# Editing a nanobody against a ferredoxin oxidoreductase subunit

The starting design was a nanobody modelled against the delta subunit of a putative keto/oxoacid ferredoxin oxidoreductase from Carboxydothermus.

Target: MPKIIYVQNLCKACGLCVEFCPVKAITFTDNLNEKGYRVLSFDQEVCTACGTCYRMCPDLAITVQREGR

Starting nanobody: DVQLVESGGGLVNPGGSLRLSCAASGRPISTDDMGWFRQAPGKEREFVVAIDWDGNTYDAVSLEGRFTISRDNAKNTVYLQINSLRPEDTAVYYCASFTIDDDDDFVIILDIKYWGQGTLVTVSS

Co-folded model of the target and the binder:
Amino acid sequence: MPKIIYVQNLCKACGLCVEFCPVKAITFTDNLNEKGYRVLSFDQEVCTACGTCYRMCPDLAITVQREGR
Amino acid sequence: DVQLVESGGGLVNPGGSLRLSCAASGRPISTDDMGWFRQAPGKEREFVVAIDWDGNTYDAVSLEGRFTISRDNAKNTVYLQINSLRPEDTAVYYCASFTIDDDDDFVIILDIKYWGQGTLVTVSS
Repeated sequence: MPKIIYVQNLCKACGLCVEFCPVKAITFTDNLNEKGYRVLSFDQEVCTACGTCYRMCPDLAITVQREGR
Repeated sequence: DVQLVESGGGLVNPGGSLRLSCAASGRPISTDDMGWFRQAPGKEREFVVAIDWDGNTYDAVSLEGRFTISRDNAKNTVYLQINSLRPEDTAVYYCASFTIDDDDDFVIILDIKYWGQGTLVTVSS
């Protein structure tokens, strides 16, 4: 199963992935990245790896890992 | 502390291949997680590939396996092999050192400790 790759320090906390995730697997945390933006949390048990968060992210902070390493 | 210097960029024809090098100095990087990012003109910097200290690799599905990372700890160097080059691969390519948290269904790149200066790859049309 492919994994979601999240580059914490590229994220600017726009919230599009949170809003548009069809299974609501993404939430904001109270932690900040090195630029002072709130970082995200991803719920592994809910996520279907659909790729919506990747398509919506304007900062290119989220991608999907190609299965097979 | 650590300095990263990329090389190997240049002008290439579509369909061609290119190998980039990232030479590290200051200390051994054998215990570091390493990777490549790129920034096309007018776009944000984006993740390309990574390799952890144990040799596991992580690559973006959007790049269709055209980008292969490797490391040579004896030479303190990381490589990026780019195949089937396309005009949209035109970008400045950056080597970086960071921390990977690979747990459950997620891979989180936490800290970016060091960036290289970048090397320009231009793919002609």

All structures and effects on binding here are computed estimates, not measurements. Numbering is sequential along each chain, without an antibody scheme.

The nanobody's CDR3 lay along a target strand, pairing backbones with target I4, Y6 and Q8. Binder D59 and V61 paired with target R66 and V64, while framework residues F37 and F47 covered target I5, V7, L10 and T63. Each variant was compared with the template, the best design so far.

## F106->Y

In CDR3, F106 rested against target I4, F42, D43 and Q44. For predicted binding, F106->Y was beneficial, and the variant became the template. Tyrosine touched target I4, Y6, S41 and F42, and nearby I109 and L110 gained packing, suggesting a better-seated loop.

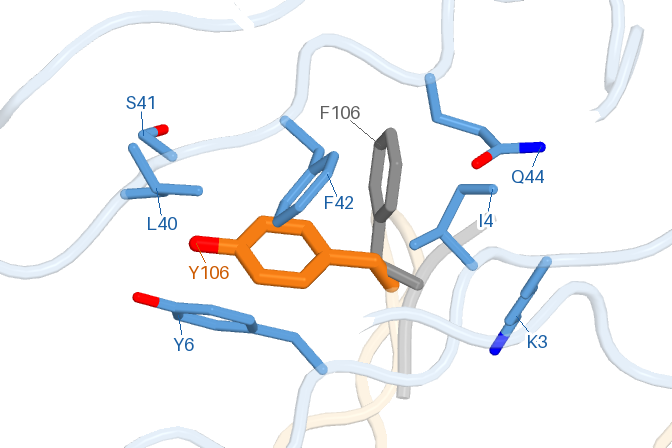
F106->Y beside target I4, Y6 and F42, with the old side chain gray, the new one orange and target residues blue. Here and below, any dashes link polar atoms that lie close in one sampled model; the text counts only contacts that most of the models share.

## D104->G and D111->T

In CDR3, D104 grazed target K3 and Q44, while D111 lay near the similarly charged target E34. According to the prediction, this variant bound far better, and both edits were kept.

The G104 backbone hydrogen-bonded to target K3, T111 bonded to target Q8, and framework E44 gained a salt bridge with target K12. Relative to the start, the strand pairing had slipped by one residue, now using binder Y106, I108 and L110. Added flexibility and relief of charge repulsion may both have helped.

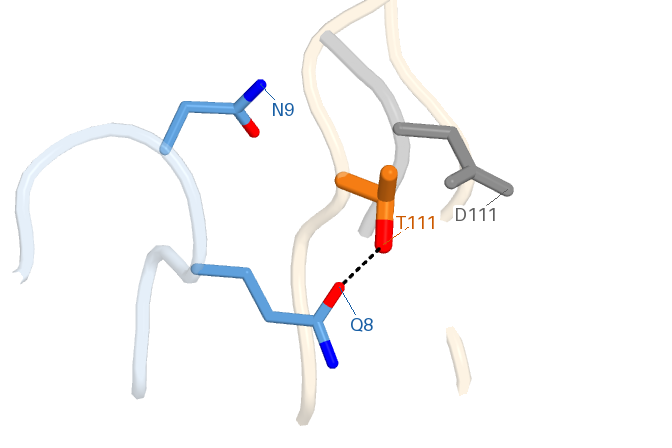
D111->T near target Q8 and N9, with the old binder laid onto the new pose.

## Y58->G, D59->K and Y106->W

In CDR2, Y58 brushed target Q65 and D59 formed a salt bridge with target R66. Y106 lay against target M1, C47, T48 and A49. Together these edits were a large downgrade to predicted binding. No reliable pose emerged, though lysine facing arginine plausibly turned attraction into repulsion.

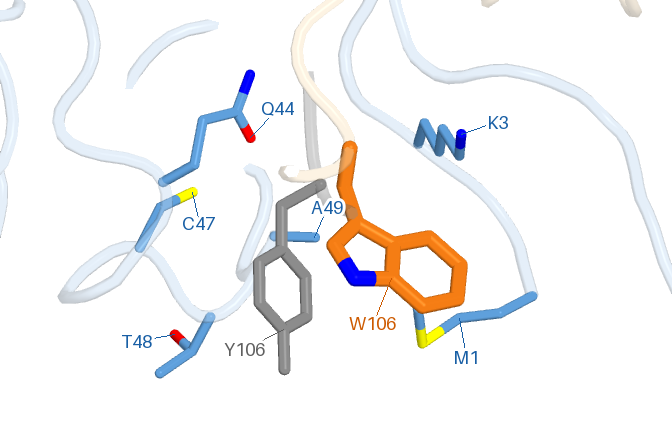
Y106->W laid onto the earlier pose, near target M1, C47 and A49.

## Y106->D, V107->L and I108->T

Next to Y106 and its patch around target C47, V107 contacted target I4, F42 and Q44, and I108 covered target K3 and I5. For modelled binding, the combination was very harmful. D106 packed only against target Q44, L107 lost that residue, and T108 kept its backbone pairing but lost target K3. Reduced nonpolar packing probably contributed.

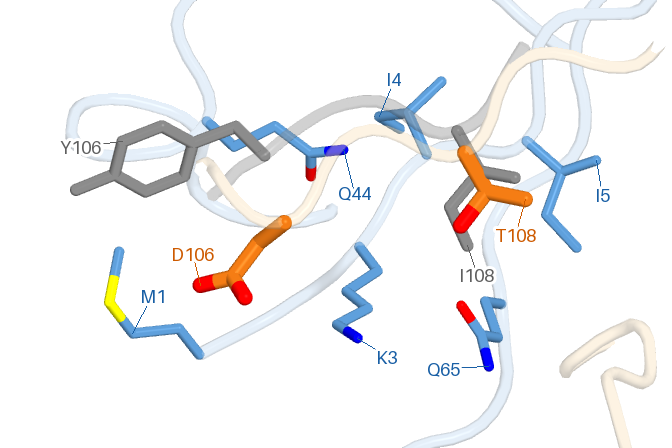
Y106->D and I108->T near target K3, I5 and Q44, with the old binder laid onto the new pose.

## T57->W

T57, in CDR2, only skimmed target Q65. The T57->W variant was predicted to bind about as well as the template, which was retained. Tryptophan made glancing contact with target R66 and R69, apparently too little to matter.

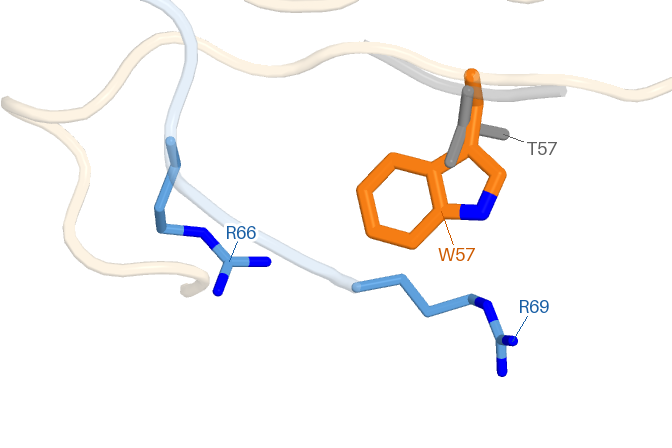
T57->W beside target R66 and R69.

## L110->Q and I112->L

In CDR3, L110 covered target I5 and V7 and paired with target Y6 and Q8, while I112 touched target V7 and N9. The pair amounted to a large downgrade in expected binding. Both new residues scarcely reached the target, and their backbone bonds disappeared. Polar glutamine likely suited the strand's hydrophobic face poorly, though its effect was not isolated.

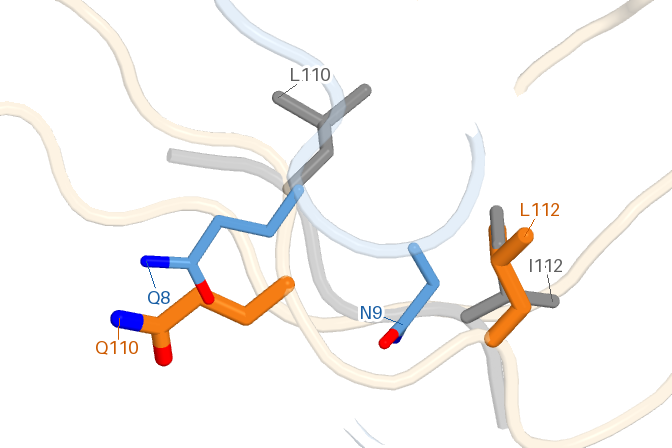
L110->Q and I112->L near target Q8 and N9, with the old binder laid onto the new pose.

## G104->T

G104 bonded to target K3 through its backbone. For predicted binding, G104->T was harmful. Threonine kept that bond and added packing against target Q44, so the contacts do not explain the loss. The loop may prefer a shape that glycine adopts more easily.

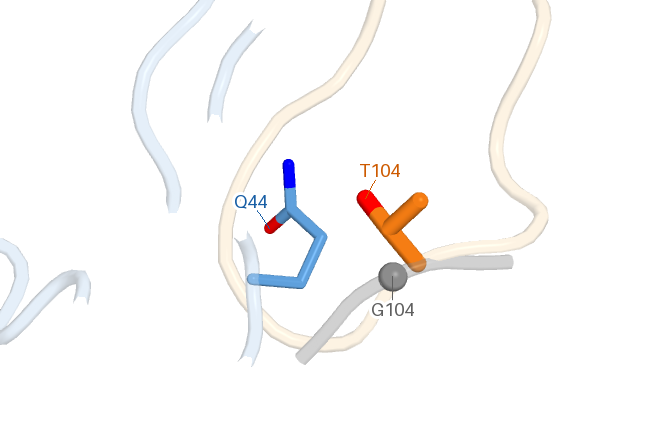
G104->T beside target Q44.

## G104->L and Y106->D

G104 held target K3, and Y106 covered target M1 and C47 through A49. According to the prediction, this variant bound far worse than the template. Both new residues leaned on target Q44, giving up those earlier contacts. A less flexible loop and an uncovered patch could each have contributed.

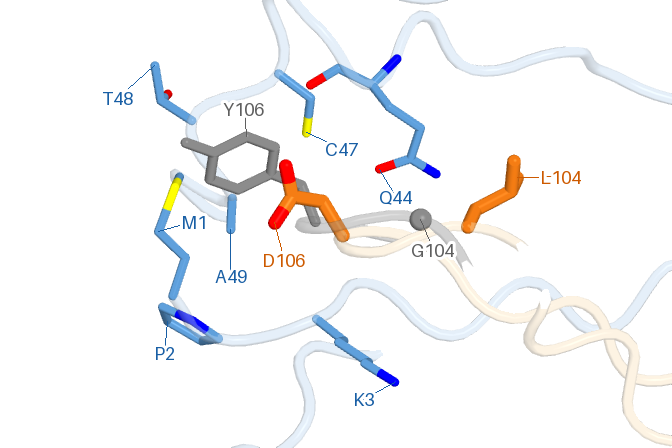
G104->L and Y106->D near target M1, K3, Q44 and C47.

## Y58->R and D59->S

Y58 lightly touched target Q65, while binder D59 paired its charge with target R66. These edits were a large downgrade to computed binding, and the nanobody could not be placed with confidence. Removing an acid and adding a positive charge near target R66 was a plausible cause.

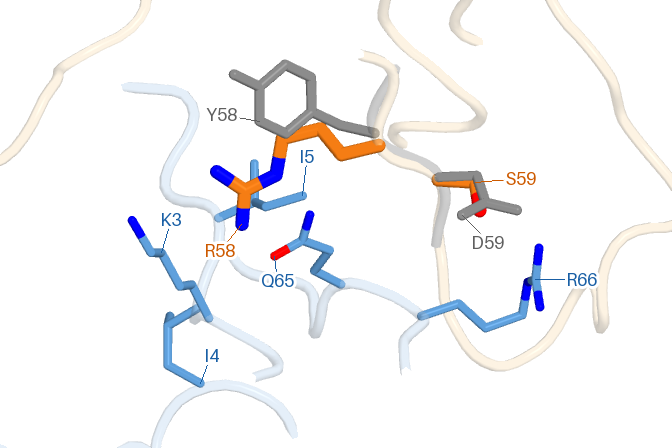
Y58->R and D59->S laid onto the earlier pose, near target Q65 and R66.

## Y106->N, I108->L and I112->E

Y106 sat by target M1 and C47, I108 by target K3 and I5, and I112 by target V7 and N9. For predicted binding, the set was very harmful. L108 kept the old contacts, and N106 and E112 added hydrogen bonds, but the salt bridge to target K12 was lost. The new bonds perhaps failed to repay the cost of taking polar groups out of water.

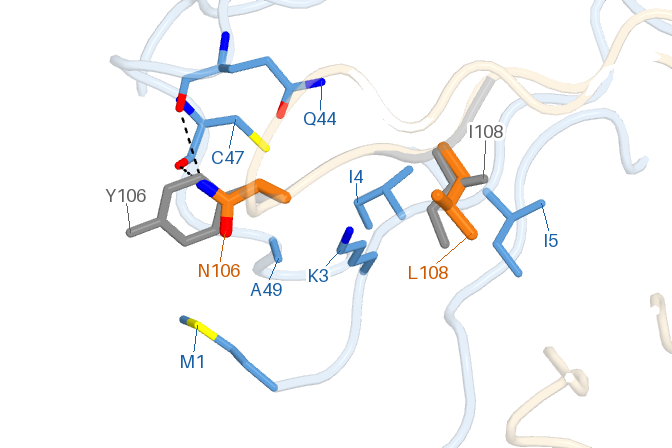
Y106->N and I108->L near target K3, I5, Q44 and C47.

## V107->P and I108->L

V107 nestled against target I4 and F42 and made a backbone bond to target Q44, while I108 covered target K3 and I5. The variant was modelled as binding far worse than the template. L108 retained its contacts, but P107 lost the bond. Proline lacks an amide hydrogen and may have distorted the strand.

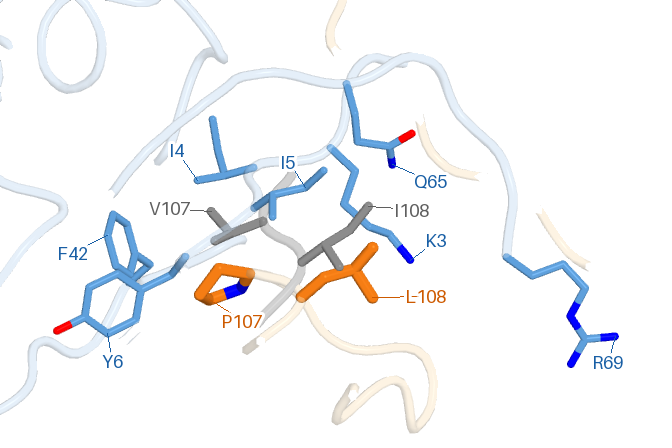
V107->P and I108->L near target I4, I5, Y6 and F42.

## D59->N, Y106->S and I108->N

Binder D59 engaged target R66, while Y106 and I108 both paired with target I4. This set was a large downgrade to predicted binding. The pose shifted: N59 kept only its backbone bond, S106 moved to target I4 and F42, and N108 lost its strand pairing. Losing charge and hydrophobic packing together probably loosened both loops.

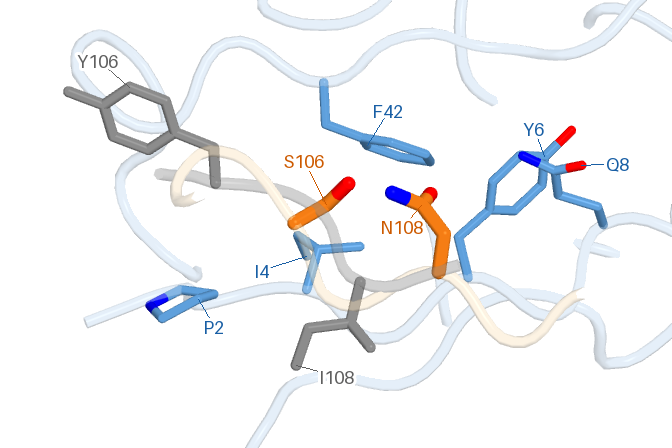
Y106->S and I108->N near target I4, Y6 and F42, with the old binder laid onto the new pose.

## D59->V and G104->T

Binder D59 and G104 contacted target R66 and K3, respectively. For expected binding, editing both was very harmful. V59 preserved the backbone bond but lost the salt bridge and packing, while T104 behaved as before. Since G104->T alone cost less, the aspartate side chain appeared to matter.

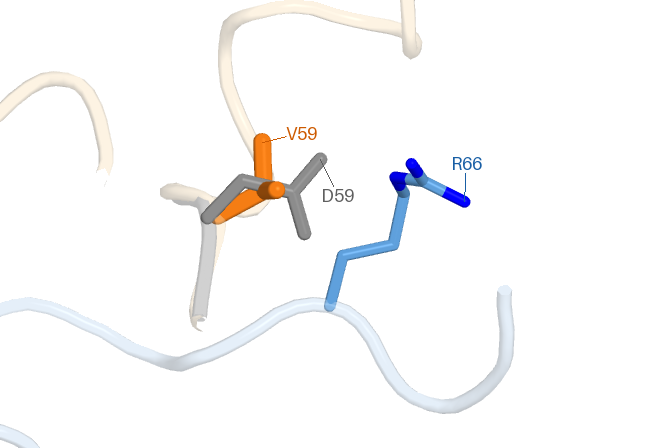
D59->V beside target R66.

## D59->N and I108->P

Binder D59 held target R66, and I108 paired with target I4 and Y6. According to the prediction, this variant bound far worse, with no dependable pose. Asparagine cannot form a salt bridge and proline cannot donate a backbone hydrogen bond, so both anchors were probably weakened.

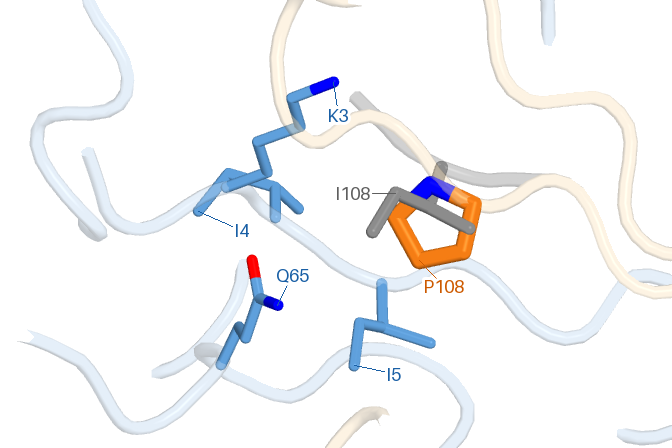
I108->P laid onto the earlier pose, near target K3, I4 and I5.

## T57->W, Y106->K and L110->I

T57 skimmed target Q65, Y106 covered target M1 and C47 through A49, and L110 lay over target I5 and V7. The combination was an upgrade to predicted binding and became the template.

W57 now packed against target R69 and made a backbone bond to it. K106 touched target C47 and A49 and bonded to the backbone of target Q44 and C47, while I110 preserved leucine's contacts. Lysine may suit this site because its long chain can pack while its amine reaches carbonyl oxygens. T57->W alone had been neutral, so the gain presumably needed at least one other edit.

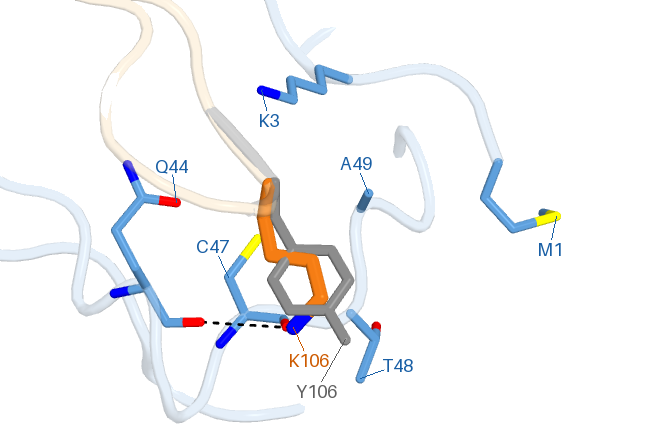
Y106->K near target Q44, C47 and A49.

## V107->F

V107 fitted among target I4, F42 and Q44. For modelled binding, V107->F was very harmful. Phenylalanine kept the same partners, and K106 lost its packing with target A49. That small change hardly explains the drop, but the ring may have been too bulky for the site.

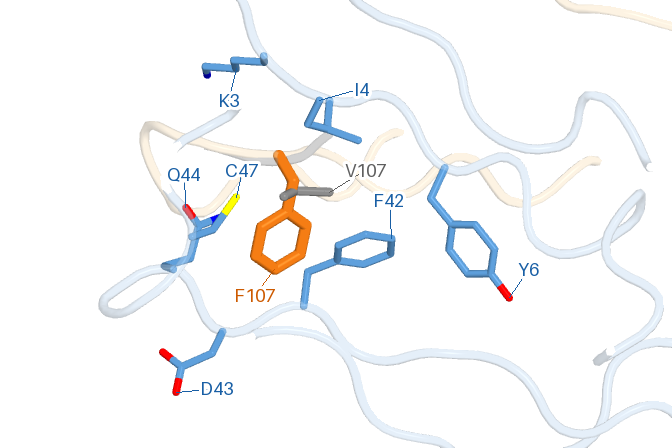
V107->F among target I4, Y6, F42 and Q44.

## W53->T and F98->S

Neither W53 in CDR2 nor F98 in CDR3 touched the target consistently. The variant was predicted to bind better than the template, and both edits were kept. The new residues also lacked steady contacts, although framework F47 gained packing with target V7. Any benefit was probably indirect, perhaps through the way the loops settled.

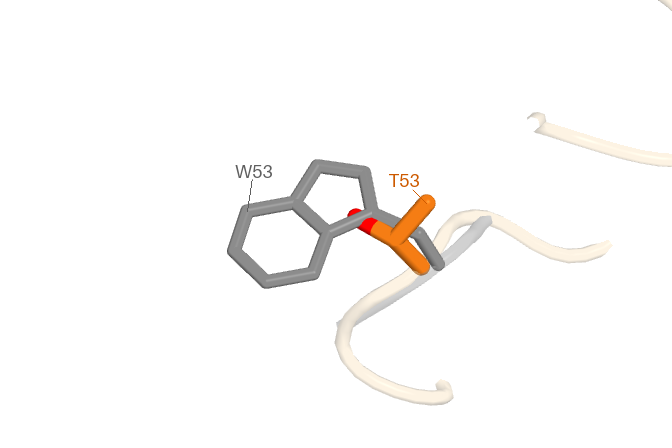
W53->T, with no target residue close enough to be drawn.

## The final design

This last variant was the best overall, carrying W53->T, T57->W, F98->S, D104->G, F106->K, L110->I and D111->T. It was predicted to bind far better than the start, with a confidently modelled interface.

Final nanobody: DVQLVESGGGLVNPGGSLRLSCAASGRPISTDDMGWFRQAPGKEREFVVAIDTDGNWYDAVSLEGRFTISRDNAKNTVYLQINSLRPEDTAVYYCASSTIDDDGDKVIIITIKYWGQGTLVTVSS

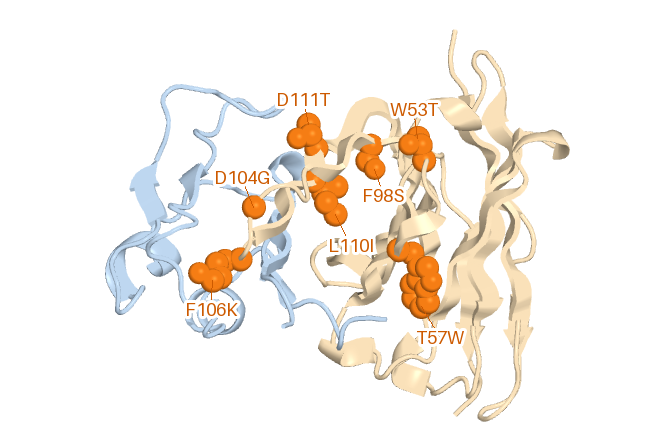
The final complex, with the target pale blue, the binder pale orange and side chains that differ from the start as orange spheres.

## What this target wants from a binder

The predictions favored a CDR3 that extends the target's sheet, with binder positions 106, 108 and 110 pairing with target I4, Y6 and Q8. Hydrophobic I108, I110 and I112 suited the surface around target I5 and V7, and compact V107 suited the site by target F42. The best combination also had glycine at 104, lysine at 106 and uncharged threonine at 111.

Outside CDR3, the predictions favored aspartate at binder position 59, opposite target R66. Framework F37, F47 and V61 supplied packing and binder E44 paired with target K12, though none of these was edited.

The edits to avoid, on these predictions, were larger side chains at 104, an aromatic ring at 107 and loss of the acid at 59. Proline at 107 or 108, aspartate at 106, and polar residues at 108, 110 or 112 also appeared unfavorable, although they were tried only alongside other edits.